We begin with a nanobody set against the zinc-binding domain-containing CopZ protein of a bacterium.

Here is the target: MNGEADMRNETMFKTCPMCAMNWGTRVDFLHDRTLKLNGYQADFDDLDSGLFLFTHTVDGCCTTMAIRVRDFIDLYSGDKFEQRKTGTEECPGYCLHRDRLEPCGARCECAFVREIIQIILNFPKIPA

And here is the starting nanobody: EVQLVESGGGLVQPGGSLRLSCAASGFTINDPGTIGWVRRAPGKGEELVARISARYGGTSYADSVKGRFTISADISKNTAYLQMNSLRVEDTAVYYCARIVYDLSRGGRDYYYWGQGTLVTVSS

Modelled complex:
């Protein structure tokens, strides 16, 4: 394909499919107070392929965008676990519900995603 | 299990009005995503007529219905509505309630959950 498409991909993190707003970097995206992380859809077969649900809460838009966990994977560099705790007594069940964004204390394969959720939710915002 | 149940369709003369309802169960319409109305007429493809973010209040409409249709949501009843005014013969279709999310990792593909639809017939 031509080089224009490649250069555009290198300089753009995401574009809103409804209003065409562009975020050039992930930091620009995470600083934008009009973007609300309000959902997580787990993929228990491949946790990096799970989906964060962001709603672009500006007049004339309010579209919800699904973005892969892998685009945020490096936000967390702490402990990761291999044990599946989903369905066990230790698991509070949040990953089974798309609207539950609470932190999780289980030593679970999913725990690193719950940490990424907290980092995103607490990311500093720039006033609109 | 996720369910969307449409109601309120029927036969109406041109210029008339109908109000469609979409009762959701298995999720709250305050969850991430939007609720929309998609219509299918015989021999035609699907048209997204209107959508609303119940949580944030944003709406959008197809050009073919702007000014005539109004979408709304009542979170307490977990129900979305489509008020259809000034109906025209070309509005005749089966109307489906759908839940919509845009997946940016796949070029903006939409996720839909569909009810069984409600028939709206506009004829004199």

Residues are numbered sequentially along each chain, not by an antibody scheme. Every structure we discuss is computed, and every gain or loss in binding is a prediction rather than a measurement.

The nanobody's CDR3 runs alongside a target strand, with Tyr102 and Leu104 making backbone hydrogen bonds to the stretch from Thr64 to Ala66. From CDR2, Tyr56 rests against the target's Lys36, Thr55 and Thr57. From CDR1, Pro32 meets the target's Asn38 and Leu53. The binder's Asp31 and Arg99 lie near a target loop carrying Arg98 and Asp99. This design is our first incumbent, and each variant makes one substitution in whichever design holds that place.

## Thr34Asn

We start in CDR1 with Thr34Asn, which is predicted to improve binding and becomes the incumbent. Threonine only grazes the target's Cys62, while asparagine also brushes Thr63 and Thr64. Its amide may reach the strand more easily, though contacts this light explain little.

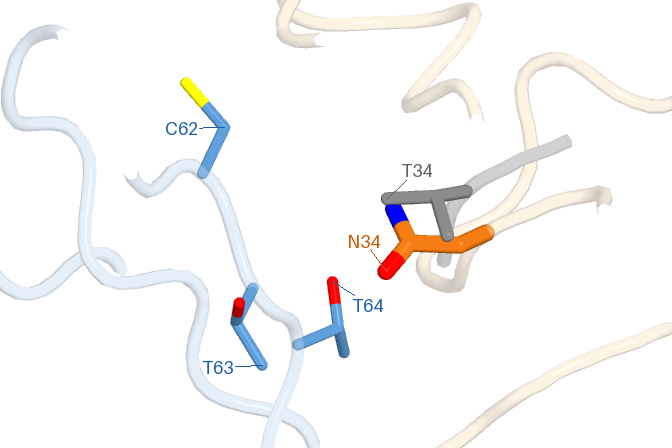
Thr34Asn, with the old side chain in gray, the new one in orange, and target residues Cys62, Thr63 and Thr64 in blue. Only one of the repeated predictions is pictured each time, with dashes for its possible hydrogen bonds; the text follows the consensus of the predictions, so the two can differ.

## Tyr56Arg

In CDR2, Tyr56Arg ranks far worse, so tyrosine stays. It lies against the target's Thr55, Thr57 and Cys62 and hydrogen-bonds to Asn38. The arginine variant cannot be placed reliably, so we can only infer that a flexible, charged chain is a poor replacement for the ring.

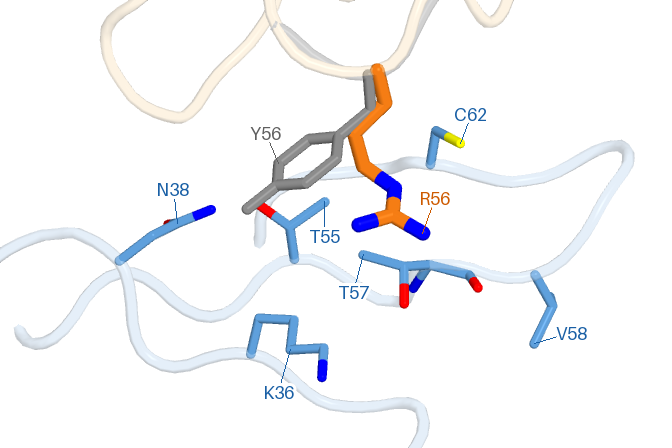
Tyr56Arg, laid onto the earlier design's pose, near target residues Asn38, Thr55, Thr57 and Cys62.

## Leu104Gly

Leu104Gly, in CDR3, leaves predicted binding about level, and the incumbent keeps leucine. Glycine gives up contact with the target's Lys14, Pro17, Met65 and Ile67 but preserves the backbone hydrogen bond to Ala66. That bond may matter more than leucine's side chain, or new contacts may compensate, such as those from the binder's Asn34 and Val101 to the target's Thr64.

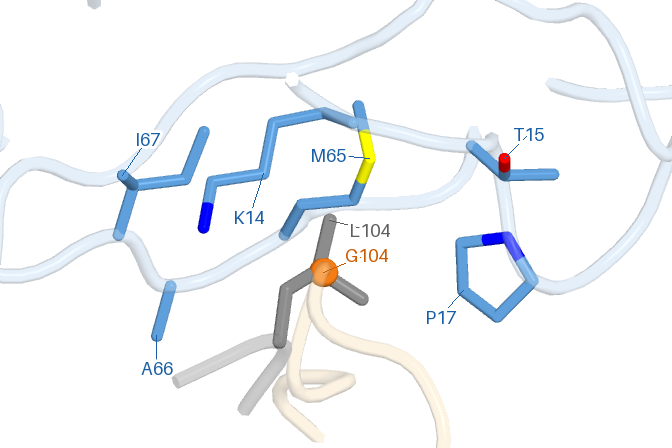
Leu104Gly beside target residues Lys14, Pro17, Met65, Ala66 and Ile67.

## Arg99Asn

With Arg99Asn, also in CDR3, the modelled interaction gets much stronger, and we carry the substitution forward. The binder's arginine puts a positive charge close to the target's Arg98, whereas neutral asparagine hydrogen-bonds to it. The binder's Asp31 also gains a salt bridge to Arg98 and no longer crowds the target's Asp99. One substitution thus appears to relieve repulsion at both positions.

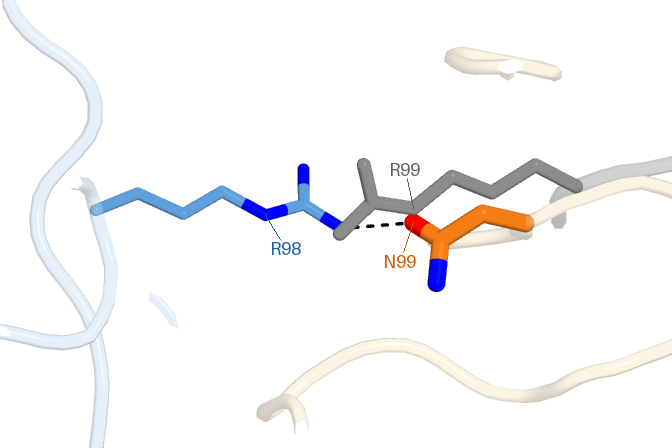
Arg99Asn beside the target's Arg98.

## Pro32Thr

Back in CDR1, Pro32Thr comes out behind in the prediction and is dropped. Proline nestles against the target's Asn38, Gly39, Leu53 and Asp99, and its backbone hydrogen-bonds to Thr64. Threonine manages only glancing contacts, and the binder's Asp31 loses its salt bridge. Proline's ring probably both fills this spot and holds the loop in shape.

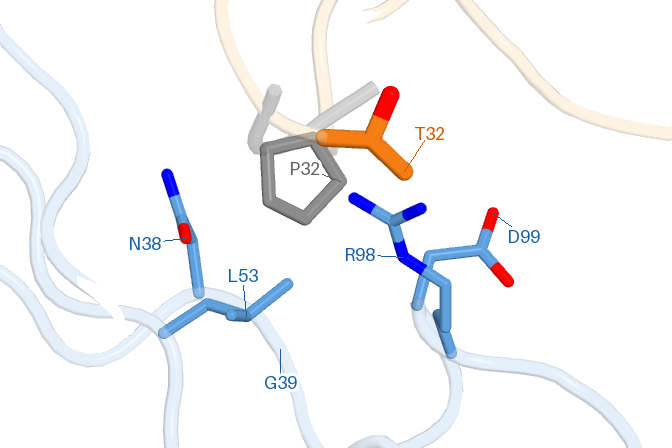
Pro32Thr among target residues Asn38, Gly39, Leu53, Arg98 and Asp99.

## Asp31Ser

Next door, Asp31Ser is predicted to impair binding, so aspartate remains. Serine rests against the target's Asp99 but cannot form the salt bridge to Arg98, and the binder's Pro32 loses its backbone hydrogen bond. The negative charge seems useful here.

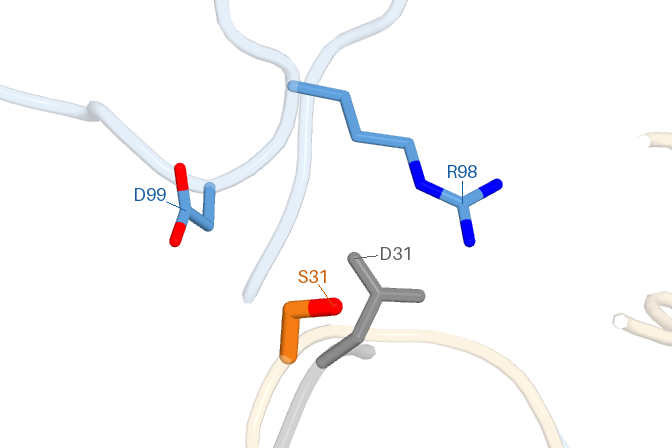
Asp31Ser beside the target's Arg98 and Asp99.

## Pro32Asp

Pro32Asp ranks far below the incumbent. The new aspartate forms a salt bridge with the target's Arg98, but the binder's Asp31 loses its own, and proline's contacts disappear. It looks as though we have merely moved a salt bridge and paid for it with the packing.

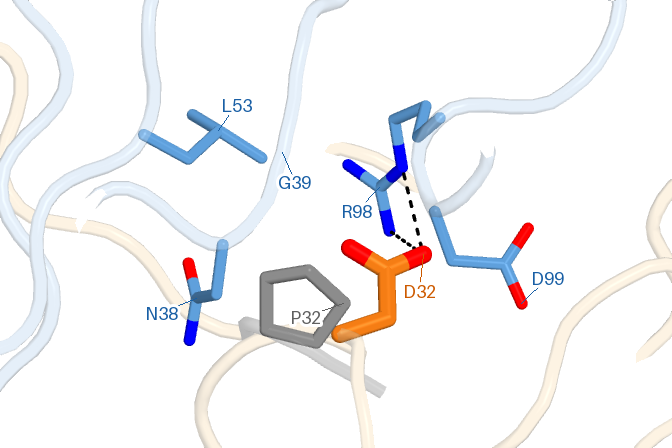
Pro32Asp with target residues Asn38, Gly39, Leu53, Arg98 and Asp99.

## Tyr56Lys

With Tyr56Lys in CDR2, the modelled interaction gets much weaker, and the incumbent stands. As with arginine, there is no trustworthy pose to inspect. Both results suggest that the target surface at Thr55, Thr57 and Cys62 prefers a ring to a long positive side chain, perhaps partly because the target's Lys36 is nearby.

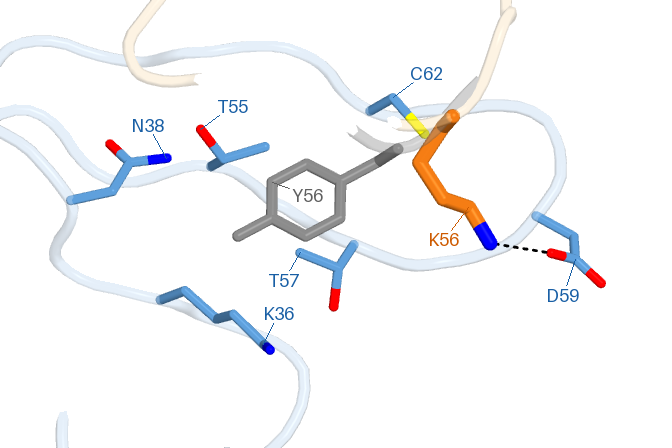
Tyr56Lys near target residues Lys36, Asn38, Thr55, Thr57 and Cys62.

## Pro32Glu

Pro32Glu comes out far behind in the prediction. Like aspartate, glutamate takes over the salt bridge to the target's Arg98 from the binder's Asp31, and it also brings its charge close to the target's Asp99. The longer side chain does not recover proline's fit against the strands, so we keep proline.

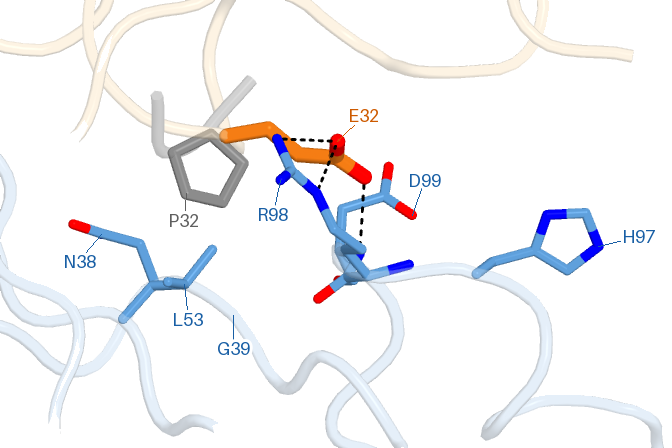
Pro32Glu among target residues Asn38, Leu53, His97, Arg98 and Asp99.

## Leu104Phe

In CDR3, Leu104Phe ranks better and joins Asn34 and Asn99 in the incumbent. Phenylalanine keeps the backbone hydrogen bond to the target's Ala66, still touches Lys14, Pro17, Met65 and Ile67, and now reaches Thr15. The larger ring plausibly covers more of this mostly nonpolar patch without disturbing the backbone pairing.

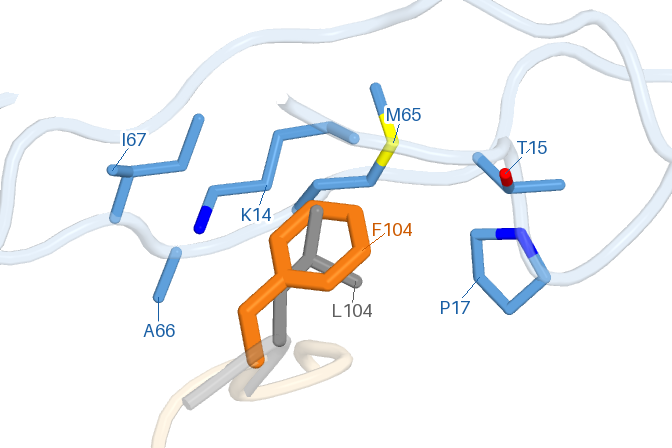
Leu104Phe with target residues Lys14, Thr15, Pro17, Met65, Ala66 and Ile67.

## Pro32Thr alongside Phe104

On this updated incumbent, Pro32Thr is predicted to impair binding severely and is set aside. Threonine now touches and hydrogen-bonds to the target's Arg98, but proline's packing and its backbone bond to Thr64 are again missing. Those losses recur with each replacement of proline, which makes them the likeliest common cause.

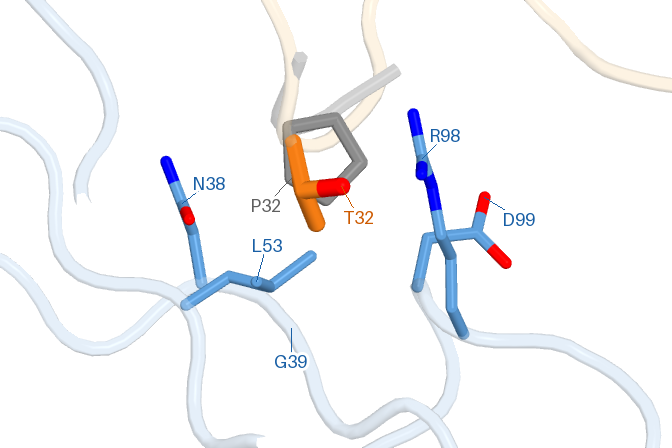
Pro32Thr near target residues Asn38, Gly39, Leu53, Arg98 and Asp99.

## Phe104Pro

Phe104Pro ranks far worse, and phenylalanine stays. Proline still touches the target's Lys14, Met65 and Ile67, but loses Thr15, Pro17 and the backbone bond to Ala66. The binder's Ser105 also loses its hydrogen bond to the target's Arg68. Proline has no backbone NH to donate, so it probably disrupts the pairing with the strand.

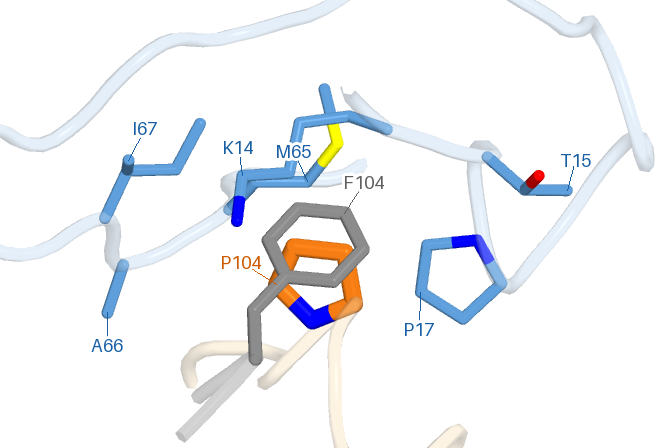
Phe104Pro beside target residues Lys14, Thr15, Pro17, Met65, Ala66 and Ile67.

## Arg55His

In CDR2, Arg55His weakens the modelled interaction and is not kept. Arginine only skims the target's Asn38, and histidine finds no consistent partner. Farther off, the binder's Val101 and Phe104 lose touch with the target's Ala66 and Pro17, respectively, but the local contacts offer little explanation.

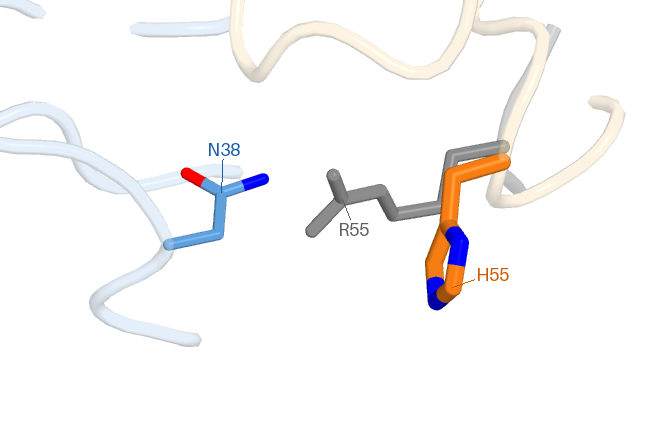
Arg55His near the target's Asn38.

## Arg55Tyr

Arg55Tyr comes out behind in the prediction as well, leaving the incumbent in place. Tyrosine makes no lasting contact with the target, and its neighbor Tyr56 loses contact with the target's Lys36. An aromatic ring apparently finds nothing to settle on from this position.

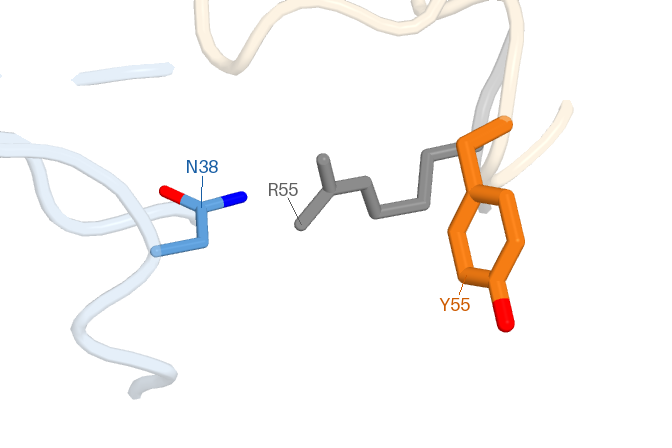
Arg55Tyr with the target's Asn38.

## Tyr102Leu

In CDR3, Tyr102Leu is predicted to impair binding greatly, so we keep tyrosine. Yet leucine retains the backbone bonds to the target's Thr64 and Ala66, still touches Pro17, and adds Thr63. The binder's Ser105 does stop resting against the target's Arg68, but the contacts do not account for so large a drop.

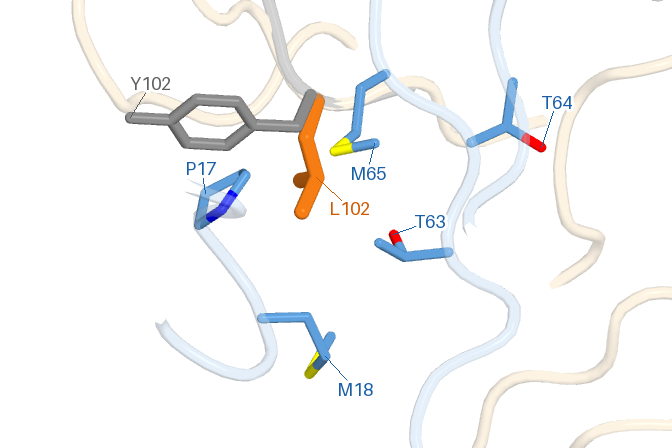
Tyr102Leu among target residues Pro17, Met18, Thr63, Thr64 and Met65.

## Phe104Asp

Phe104Asp ranks worse than the incumbent. Aspartate gains a salt bridge to the target's Lys14 but gives up the ring's packing and the backbone bond to Ala66. A charge pair is probably too little compensation for leaving the nonpolar patch uncovered and loosening the strand pairing.

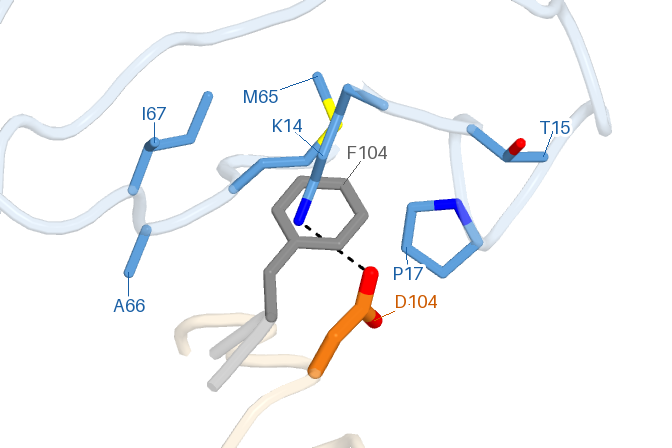
Phe104Asp near target residues Lys14, Pro17, Met65, Ala66 and Ile67.

## Arg55Gln

With Arg55Gln, the modelled interaction gets weaker, and arginine remains. Glutamine turns a faint contact with the target's Asn38 into a hydrogen bond, while the binder's Tyr56 and Phe104 lose the target's Cys62 and Pro17, respectively. Arginine may contribute through its charge or by supporting the loop, though the contacts establish neither.

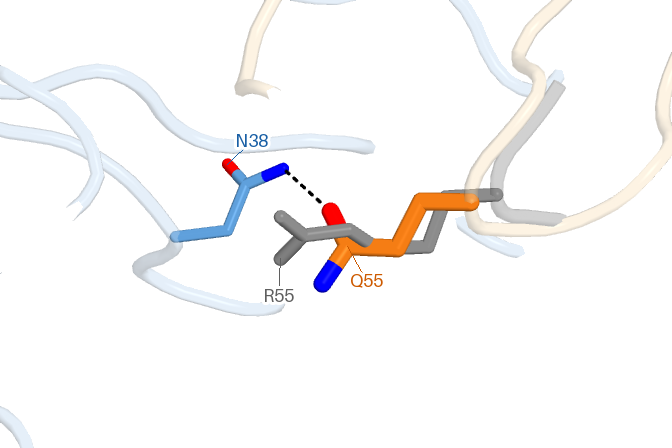
Arg55Gln beside the target's Asn38.

## Asn34Asp

In CDR1, Asn34Asp comes out far behind in the prediction and is dropped. In the current incumbent, asparagine hydrogen-bonds to the backbone of the target's Cys62, while aspartate only brushes that stretch. The binder's Pro32 and Arg51 also lose hydrogen bonds to the target's Thr64 and Cys61, respectively. Asparagine and aspartate are nearly the same shape, so the likely cause is exchanging a hydrogen-bond donor for a negative charge.

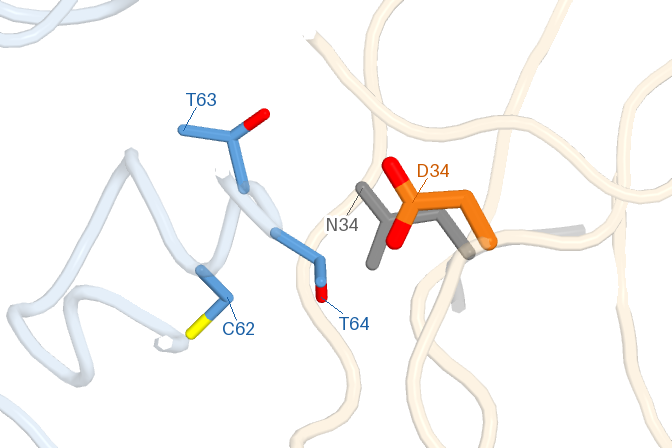
Asn34Asp with target residues Cys62, Thr63 and Thr64.

## The resulting design

The best design overall carries Thr34Asn, Arg99Asn and Leu104Phe. It ranks far better than the start, and its interface is predicted with confidence.

Here is its sequence: EVQLVESGGGLVQPGGSLRLSCAASGFTINDPGNIGWVRRAPGKGEELVARISARYGGTSYADSVKGRFTISADISKNTAYLQMNSLRVEDTAVYYCANIVYDFSRGGRDYYYWGQGTLVTVSS

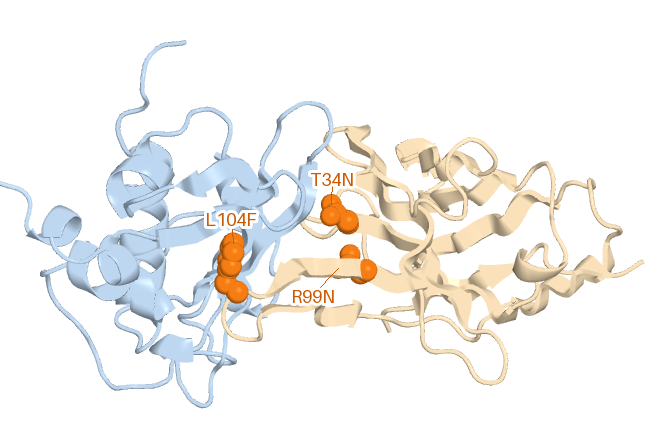
The whole final complex, with the target in pale blue, the binder in pale orange, and the side chains that differ from the start as orange spheres.

So what does this target want from a binder? The predictions favor a CDR3 whose backbone pairs with the target's Thr64 and Ala66, with tyrosine at binder position 102 and a large nonpolar ring, phenylalanine, at 104. Facing the target's Arg98, they favor an acid at binder position 31 and a neutral hydrogen-bonding side chain at 99. Elsewhere on the binder, they prefer a snug proline at 32, an amide that can reach the target backbone at 34, tyrosine at 56 and, for unclear reasons, arginine at 55.

They argue against positive charge at binder positions 56 and 99, acids at 32, 34 and 104, and proline at 104, where the backbone pairs with the strand. In these models, a new salt bridge is not worth having when it costs close packing and a backbone hydrogen bond.